Side-chain changes in a nanobody designed against a MarR family regulator

The target was a DNA-binding transcriptional regulator of the MarR family from Actinomycetes.

Target sequence: MPSLLYLVKQLELAVRARLDEVVRGHGITALQYTALTVLERHDGLSAAQLARDSFVTAQSIADLVRALETRGLIRRERNPANRRELLIHLTGAGRALLAAVDAPVRDLESRMITKLTAEQAADFRQSLITAWQSMA

Starting nanobody, numbered sequentially along the chain: QVQLVESGGGLVQAGGSLRLSCAASGSISSPTVVGWYRQAPGKQRELVAAILPGDMKVYGDFVKGRFTISRGNAKNTVYLQMNSLSVEDTAVYYCAADGYPSSQRYFEYWGQGTQVTVSS

Computed backbone of the complex, before any changes:
């Protein structure tokens, strides 16, 4: 019988593979997409903050930020309150990309829960939130 | 500073086509980001199409392959070819542009809009 830890990993891998397929036609990866969604919610983050919220390592965040900036999807500017810090912002191009993939990504979530009743899906969401908060 | 003026809007019957044009006072060639947005009465403004850096074209989900964004041969023109129009496409259509690298959280320059009305 697979453990819950194993099942969580399997689901994450499957979802990530499908998300990569959805966003590949727009020239970004699932990790890049995730970083853009984090910035849509919380604009003006440091690279460290963005790495934590996007599940990207401190080693990988510099390459991810550079790739997004080269594509014009984000920009960096000096923090006026701390001149040694660069803050990362979502651009109009980044917002346009997120708008373009919004419906396909929502369809992916619907596919993941298509065999659940509405009550089962609500319980699943709540259980995931509770488990995540226990591990924070 | 770039000024944008839309044209080509008007009344069209369902199933018909229109071509919208956007003229800029300065160059909006690549890598300048350009796009079309629309706003119907009582609704929020939504993405129709954009040309992102690297000439990557993106479209709002409702487009469903019916519209095509393109740059004109002149460096200051953008088009939106709209086919298979339905009543739900009735809106004011806005041309938008942003510099590269952008200094703005949203598109920096906006036109005043052109009305598209689709009758059944």
């Amino acid at each position: 019988m697979p453990s819950l830890l194993y099942l969580v990993k399997q689901l994450e891998l499957a979802v990530r593979a499908r998300l990569d397929e959805v966003v590949r036609g727009h020239g970004i990866t699932a990790l890049q997409y995730t970083a853009l969604t984090v910035l849509e919610r919380h604009d003006g983050l440091s690279a460290a903050q963005l790495a934590r919220d996007s599940f990207v390592t401190a080693q990988s965040i510099a390459d991810l930020v550079r790739a997004l900036e080269t594509r014009g999807l984000i920009r960096r500017e000096r923090n006026p309150a701390n001149r040694r810090e660069l803050l990362i912002h979502l651009t109009g191009a980044g917002r346009a990309l997120l708008a373009a993939v919004d419906a396909p990504v929502r369809d992916l979530e619907s596919r993941m829960i298509t065999k659940l009743t509405a009550e089962q899906a609500a319980d699943f969401r709540q259980s995931l939130i509770t488990a995540w908060q226990s591990m924070a | 500073q770039v000024q944008l003026v839309e044209s080509g809007g008007g009344l069209v019957q369902a199933g018909g086509s229109l071509r919208l044009s956007c003229a800029a006072s300065g160059s909006i060639s690549s890598p300048t980001v350009v796009g079309w947005y629309r706003q119907a009465p009582g609704k929020q403004r939504e993405l129709v199409a954009a040309i992102l850096p690297g000439d990557m074209k993106v479209y709002g989900d409702f487009v469903k392959g019916r519209f095509t964004i393109s740059r004109g041969n002149a460096k200051n023109t953008v088009y939106l070819q709209m086919n298979s129009l339905s009543v739900e496409d009735t809106a004011v259509y806005y041309c938008a542009a942003d510099g590269y690298p952008s200094s703005q959280r949203y598109f920096e320059y906006w036109g005043q809009g052109t009305q598209v009305t689709v009758s059944s």

All structures and binding outcomes described here were predicted by computation, and none was measured.

1. The first trial made the change Ser103Arg in CDR3, and the variant underperformed the starting design in silico. Ser103 had formed a backbone hydrogen bond with target Arg75, whereas the variant could not be placed reliably on the target. A positive side chain so near Arg75 may have been repelled.

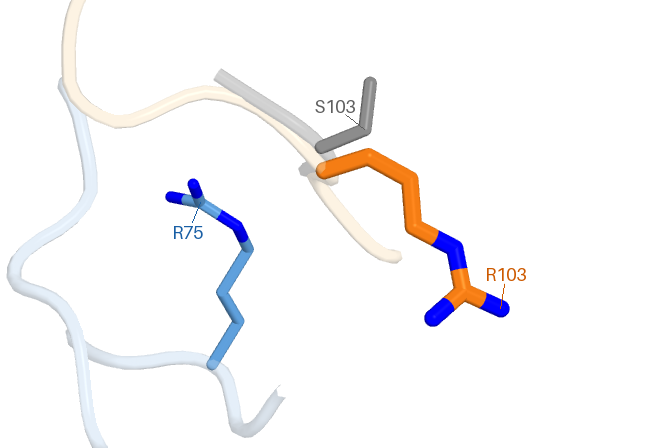
Ser103Arg beside target Arg75, with the old side chain in gray, the new one in orange and the target in blue. Throughout, dashed lines are the polar contacts of just the one model drawn; the discussion ignores those that don't recur across predictions.

2. Val33Leu, in CDR1, also underperformed the starting design. Valine had rested against Ala93 in a target helix, and no dependable binding mode emerged with leucine. Since both residues are hydrophobic, the likelier difficulty was leucine's greater length or different branching.

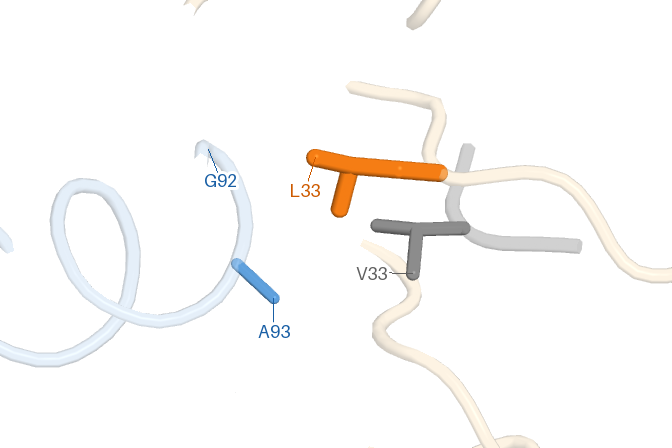
Val33Leu with target Gly92 and Ala93.

3. Three CDR3 changes, Tyr100Lys, Ser103Arg and Gln104Arg, together underperformed the starting design by a wide margin. Tyr100 had made no lasting contact, Ser103 had a backbone hydrogen bond to target Arg75, and Gln104 had grazed target Arg75 and Leu90 to Gly92. The variant's placement was uncertain. Added positive charge near Arg75 was a plausible cause, although the extra loss could not be assigned to a single change.

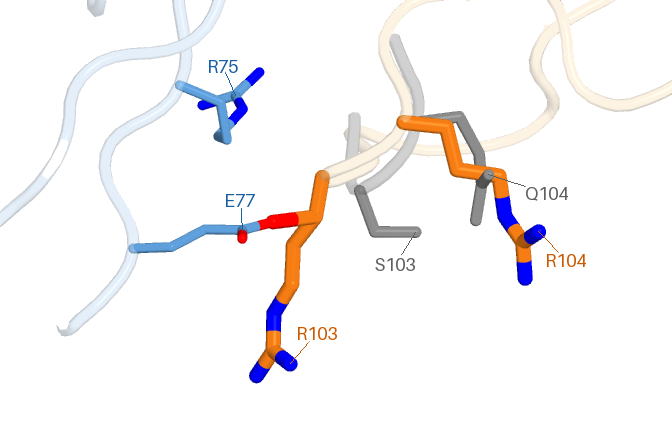
Gln104Arg and Ser103Arg with target Arg75 and Glu77.

4. Combining Tyr59Leu in CDR2 with Ser102Asn and Tyr106Asn in CDR3 gave a variant that greatly underperformed the starting design. Tyr59 had only brushed target Ala100, as Ser102 had target Arg75 and Thr91, while Tyr106 had packed against target Arg95. No convincing complex was predicted. Losing the Tyr106 ring may have mattered most, but the trial did not separate the changes.

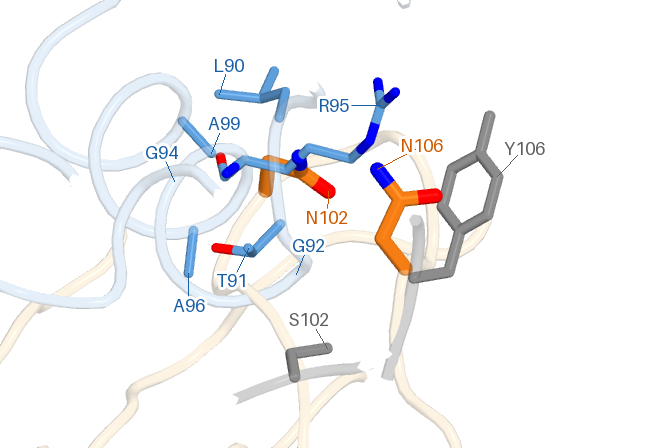
Tyr106Asn and Ser102Asn, overlaid on the earlier pose, with target residues including Thr91, Gly92 and Arg95.

5. With Met56His in CDR2, the nanobody underperformed the starting design in silico. Methionine had lain against His26 in a target loop, and the variant's contacts could not be established. A flexible, nonpolar chain probably adapted to that surface better than a rigid and more polar ring.

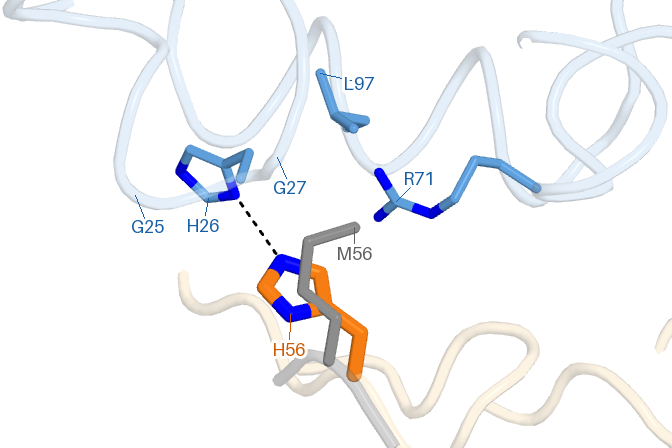
Met56His with target Gly25, His26, Gly27, Arg71 and Leu97.

6. The CDR2 change Leu52Gln underperformed the starting design severely. Leucine had covered target Ala93 and Leu97, a nonpolar patch on one face of a helix. The glutamine variant found no well-defined position, perhaps because an amide is costly to bury against side chains that offer it no hydrogen bond.

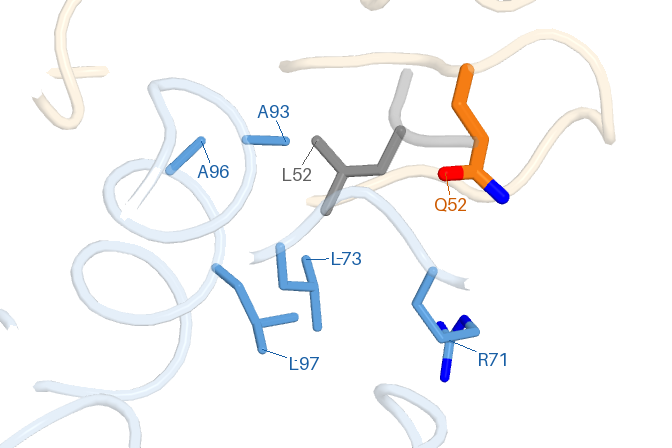
Leu52Gln, overlaid on the earlier pose, with target residues including Ala93, Ala96 and Leu97.

7. Arg105Ser, in CDR3, outperformed the starting design in silico and became the working design. Arginine had formed a salt bridge with target Asp43 and a backbone hydrogen bond with target Arg95, but had also sat near the like charge of target Arg75. Serine merely grazed target Glu77, and the nanobody shifted. Its Val34 now met target Gly92 and Ala93, and its Asp98 hydrogen-bonded to the Gly92 backbone. Binder Val33, Leu47 and Tyr106 lost their packing against target Ala93, Ala96 and Arg95, respectively. Relief of repulsion and the new seating apparently outweighed the salt bridge.

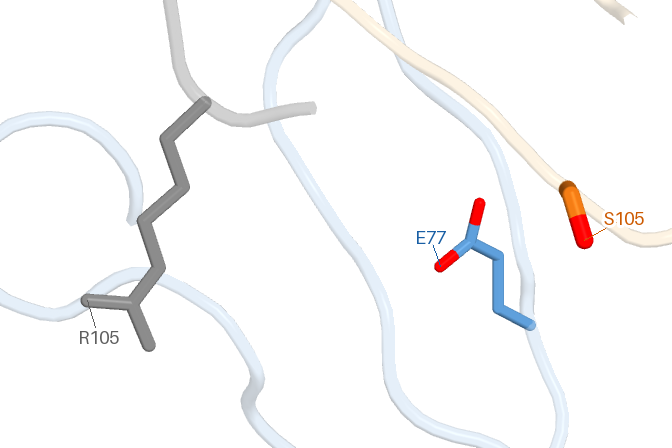
Arg105Ser with target Glu77, the old binder overlaid on the new pose.

8. Asp98Glu, in CDR3, heavily underperformed the working design. Aspartate had packed against target Gly92 and hydrogen-bonded to the backbone of Gly92 and Ala93. These residues begin a helix, where exposed amide groups typically suit a carboxylate. The glutamate variant kept the charge yet had no reliable placement, suggesting that side-chain length mattered.

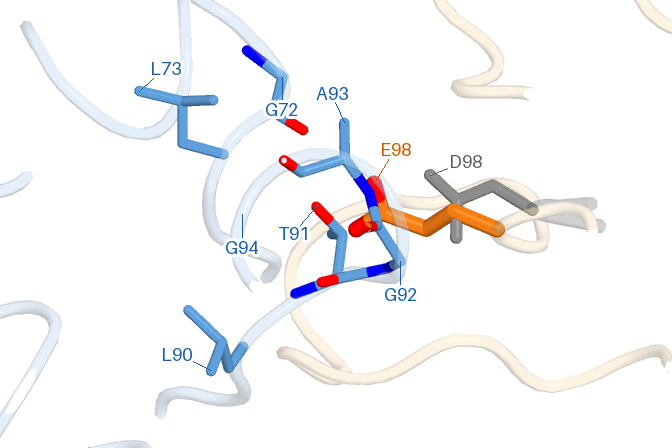
Asp98Glu, overlaid on the earlier pose, with target residues including Thr91, Gly92 and Ala93.

9. Ser103Arg was tried again, now alongside Ser105, and underperformed the working design by a large margin. Ser103 had kept its backbone hydrogen bond to target Arg75 through the shift, and arginine again left the complex unresolved. Removing the charge at binder position 105 had therefore not made arginine acceptable here, consistent with local repulsion or crowding.

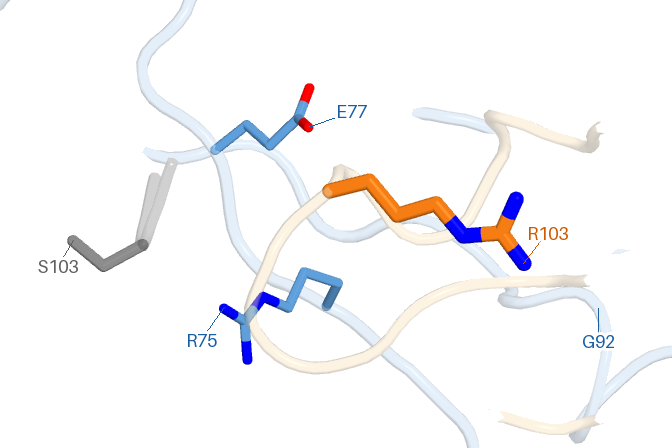
Ser103Arg, overlaid on the earlier pose, with target Arg75, Glu77 and Gly92.

10. The variant carrying Tyr106Asp in CDR3 greatly underperformed the working design. In the shifted complex, tyrosine had packed against target Arg75 and Thr91, with backbone-mediated hydrogen bonds to target Glu77 and Gly92. No trustworthy arrangement was found for aspartate. Although its charge might have complemented Arg75, it probably lacked the reach and broad surface of the ring.

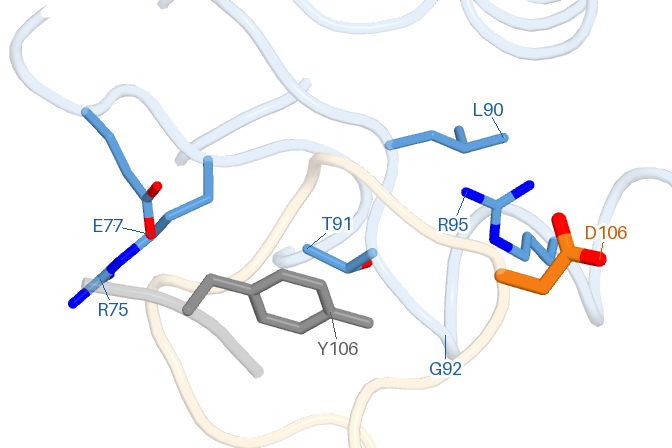
Tyr106Asp, overlaid on the earlier pose, with target residues including Arg75, Glu77, Thr91 and Gly92.

11. In CDR1, Val34Thr outperformed the working design in silico and was carried forward. Valine had touched target Gly92 and Ala93, whereas threonine touched only Ala93, and framework Leu47 of the binder regained its contact with target Ala96. Threonine preserves valine's branched shape while replacing a methyl group with a hydroxyl. That may have suited the polar end of the helix, although no new hydrogen bond to the target appeared.

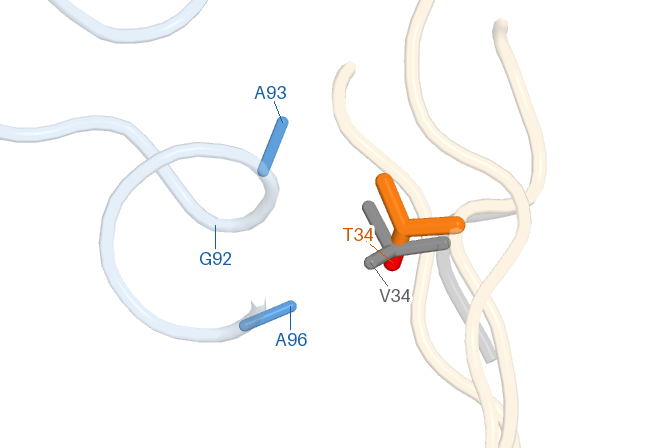
Val34Thr with target Gly92, Ala93 and Ala96.

12. Tyr106Gln underperformed the updated working design by a wide margin. Tyrosine had still lain against target Arg75 and Thr91 and bonded to the Gly92 backbone, while the variant could not be positioned with confidence. Glutamine is neutral and can form hydrogen bonds, so the result pointed to a need for the size and shape of the aromatic side chain.

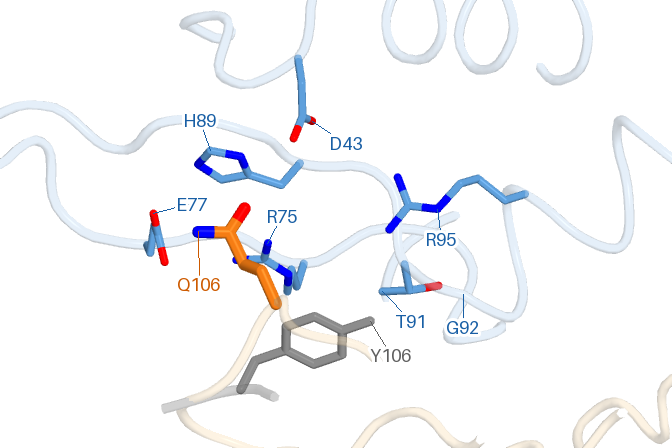
Tyr106Gln, overlaid on the earlier pose, with target residues including Arg75, Thr91 and Gly92.

13. Introducing Pro53Trp into CDR2 caused the nanobody to underperform the working design severely. Proline had sat against target Arg71, and tryptophan yielded no credible complex. The large indole may not have fitted there, or the loop may have depended on proline's constrained backbone.

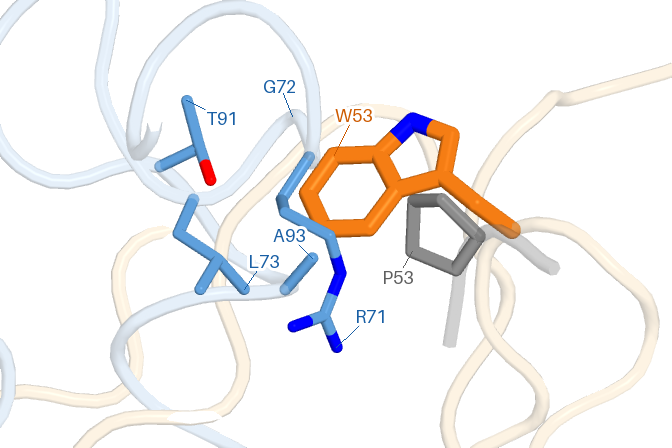
Pro53Trp, overlaid on the earlier pose, with target residues including Arg71, Gly72 and Leu73.

14. Leu52Ile and Tyr59Phe in CDR2, made together with Glu108Tyr in CDR3, outperformed the working design in silico, and all three were retained. Ile52 kept leucine's contact with target Ala93 but not with Leu97, and Phe59 brushed target Ala100 as tyrosine had. Binder position 108 exchanged a salt bridge with target Arg95 for packing against Gly92. Because glycine has no side chain, a ring can approach its backbone closely. This may have helped, but no change could be credited individually.

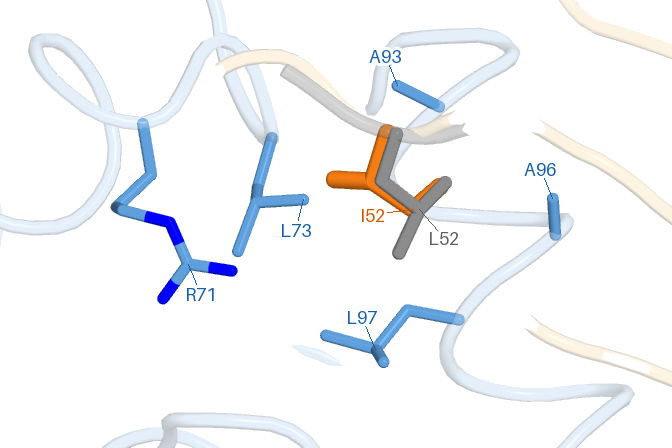
Leu52Ile with target Arg71, Leu73, Ala93, Ala96 and Leu97.

15. Against this new working design, Gln104Gly in CDR3 underperformed. Neither residue held a persistent contact with the target, so the effect was probably indirect, perhaps through a more flexible loop. Binder Pro53 lost its contact with target Arg71, and Asp98 lost its packing against target Gly92 and its hydrogen bond to Ala93. New contacts from binder Val58 to target Ala96 and from binder Tyr108 to target Arg95 evidently did not compensate.

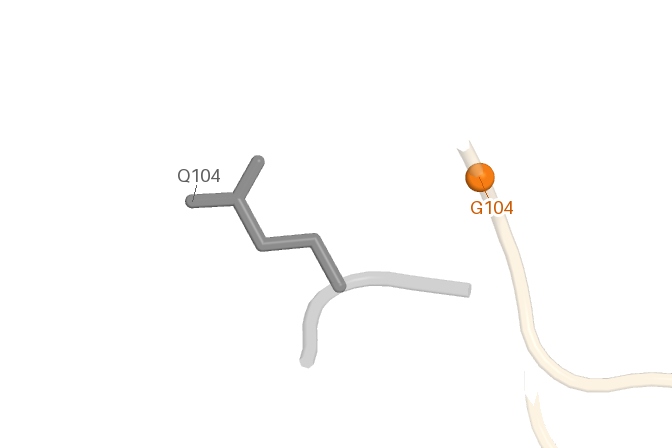
Gln104Gly, the old binder overlaid on the new pose, with no target residue near enough to draw.

16. Tyr106Asp, repeated in the current working design, again underperformed greatly in silico. This time the aspartate was modelled without any stable contact, where tyrosine had packed against target Arg75 and Thr91 and bonded to the Gly92 backbone. This supported the inference that smaller polar residues could not span the site.

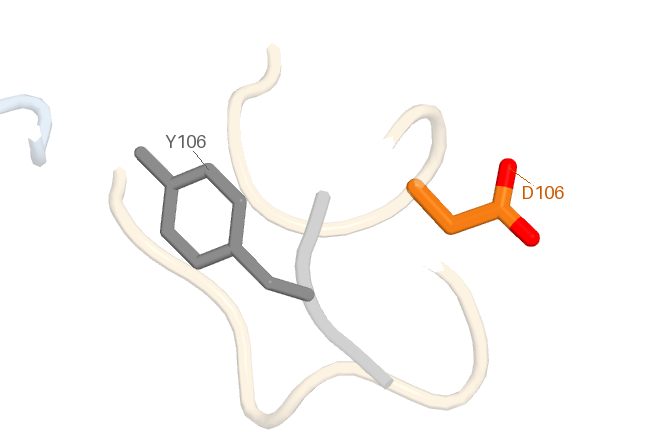
Tyr106Asp, the old binder overlaid on the new pose, with no target residue near enough to draw.

17. Val58Ile, in CDR2, underperformed the working design by a large margin. Valine had rested on target Ala100, whereas isoleucine met Ala96 and Leu97, about a helical turn away. Binder Tyr100 and Tyr108 gained contacts with target Arg75 and Arg95, respectively. However, binder Asp61 parted from target Ala103, and Asp98 lost its packing against target Gly92 and its bond to Ala93. One added methylene group seemed enough to disturb the fit along the helix.

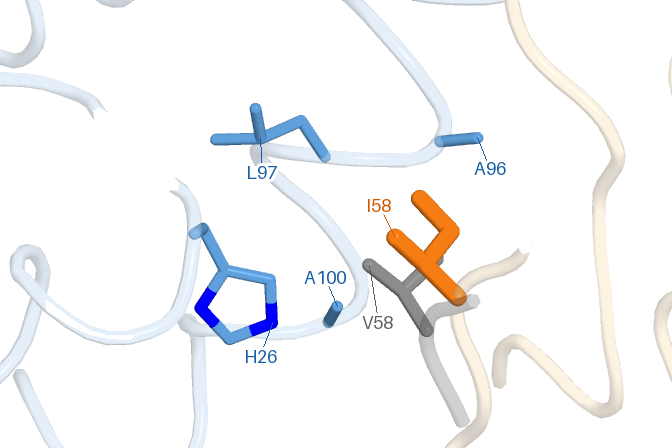
Val58Ile with target His26, Ala96, Leu97 and Ala100.

18. When Asp98Glu was retested, it heavily underperformed the working design in silico. Glutamate reproduced aspartate's hydrogen bonds to the backbone of target Gly92 and Ala93 and its packing against Gly92, while binder Val58 gained a contact with target Ala96. The contacts thus did not explain the result. The longer chain may have reached the same partners only at a cost in strain or conformational freedom.

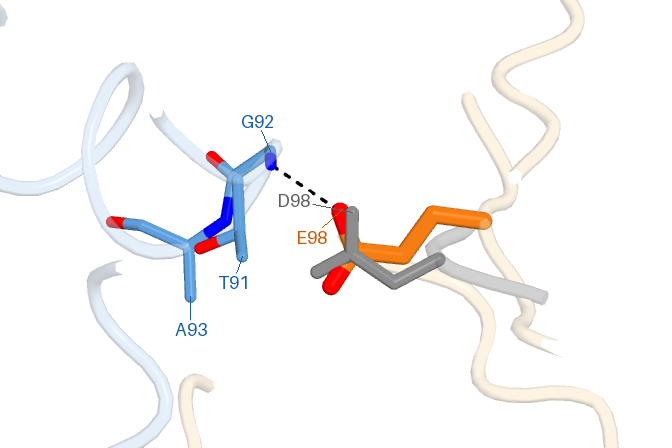
Asp98Glu with target Thr91, Gly92 and Ala93.

The best design overall came from trial 14 and carried Val34Thr, Leu52Ile, Tyr59Phe, Arg105Ser and Glu108Tyr. It far outperformed the starting design in silico, and its interface was predicted with moderate confidence.

Final sequence: QVQLVESGGGLVQAGGSLRLSCAASGSISSPTVTGWYRQAPGKQRELVAAIIPGDMKVFGDFVKGRFTISRGNAKNTVYLQMNSLSVEDTAVYYCAADGYPSSQSYFYYWGQGTQVTVSS

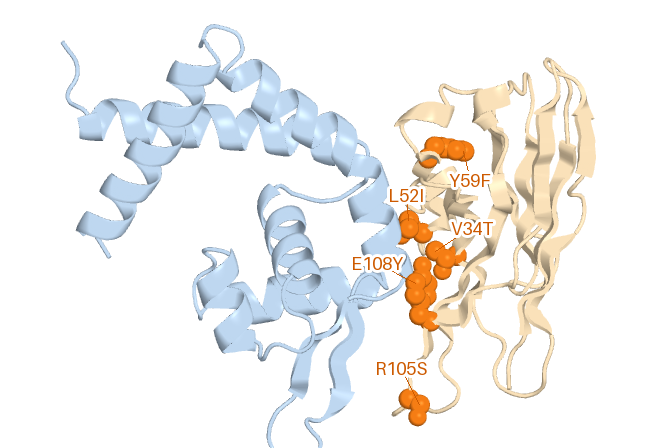
The whole final complex, with the target in pale blue, the binder in pale orange and the side chains that differ from the start as orange spheres.

Taken together, the predictions favored a binder fitted closely to the alanine-rich target helix beginning at Gly92. At its start, they favored the short carboxylate of binder Asp98 against the backbone and the aromatic Tyr106 across target Arg75 and Thr91. Nearby, threonine was preferred to valine at binder position 34, and Tyr108 against target Gly92 was favored as part of a combined change. Along the helix, the preference was for nonpolar binder residues of suitable size: leucine or isoleucine at 52 against target Ala93, and valine at 58 against target Ala100. Binder Pro53 and Met56 supplied flanking contacts with target Arg71 and His26. The framework residues Leu47 and Asp61 also met the target but were never varied.

The predictions disfavored arginine at binder positions 103 and 105, near target Arg75, where serine did better. They also disfavored larger side chains at 33, 53, 58 and 98, the polar replacements tried at 52, 56 and 106, and glycine at 104. Since salt bridges were given up in both trials 7 and 14, predicted binding to this surface appeared to depend more on close fit and hydrogen bonds to the target backbone than on pairing charges.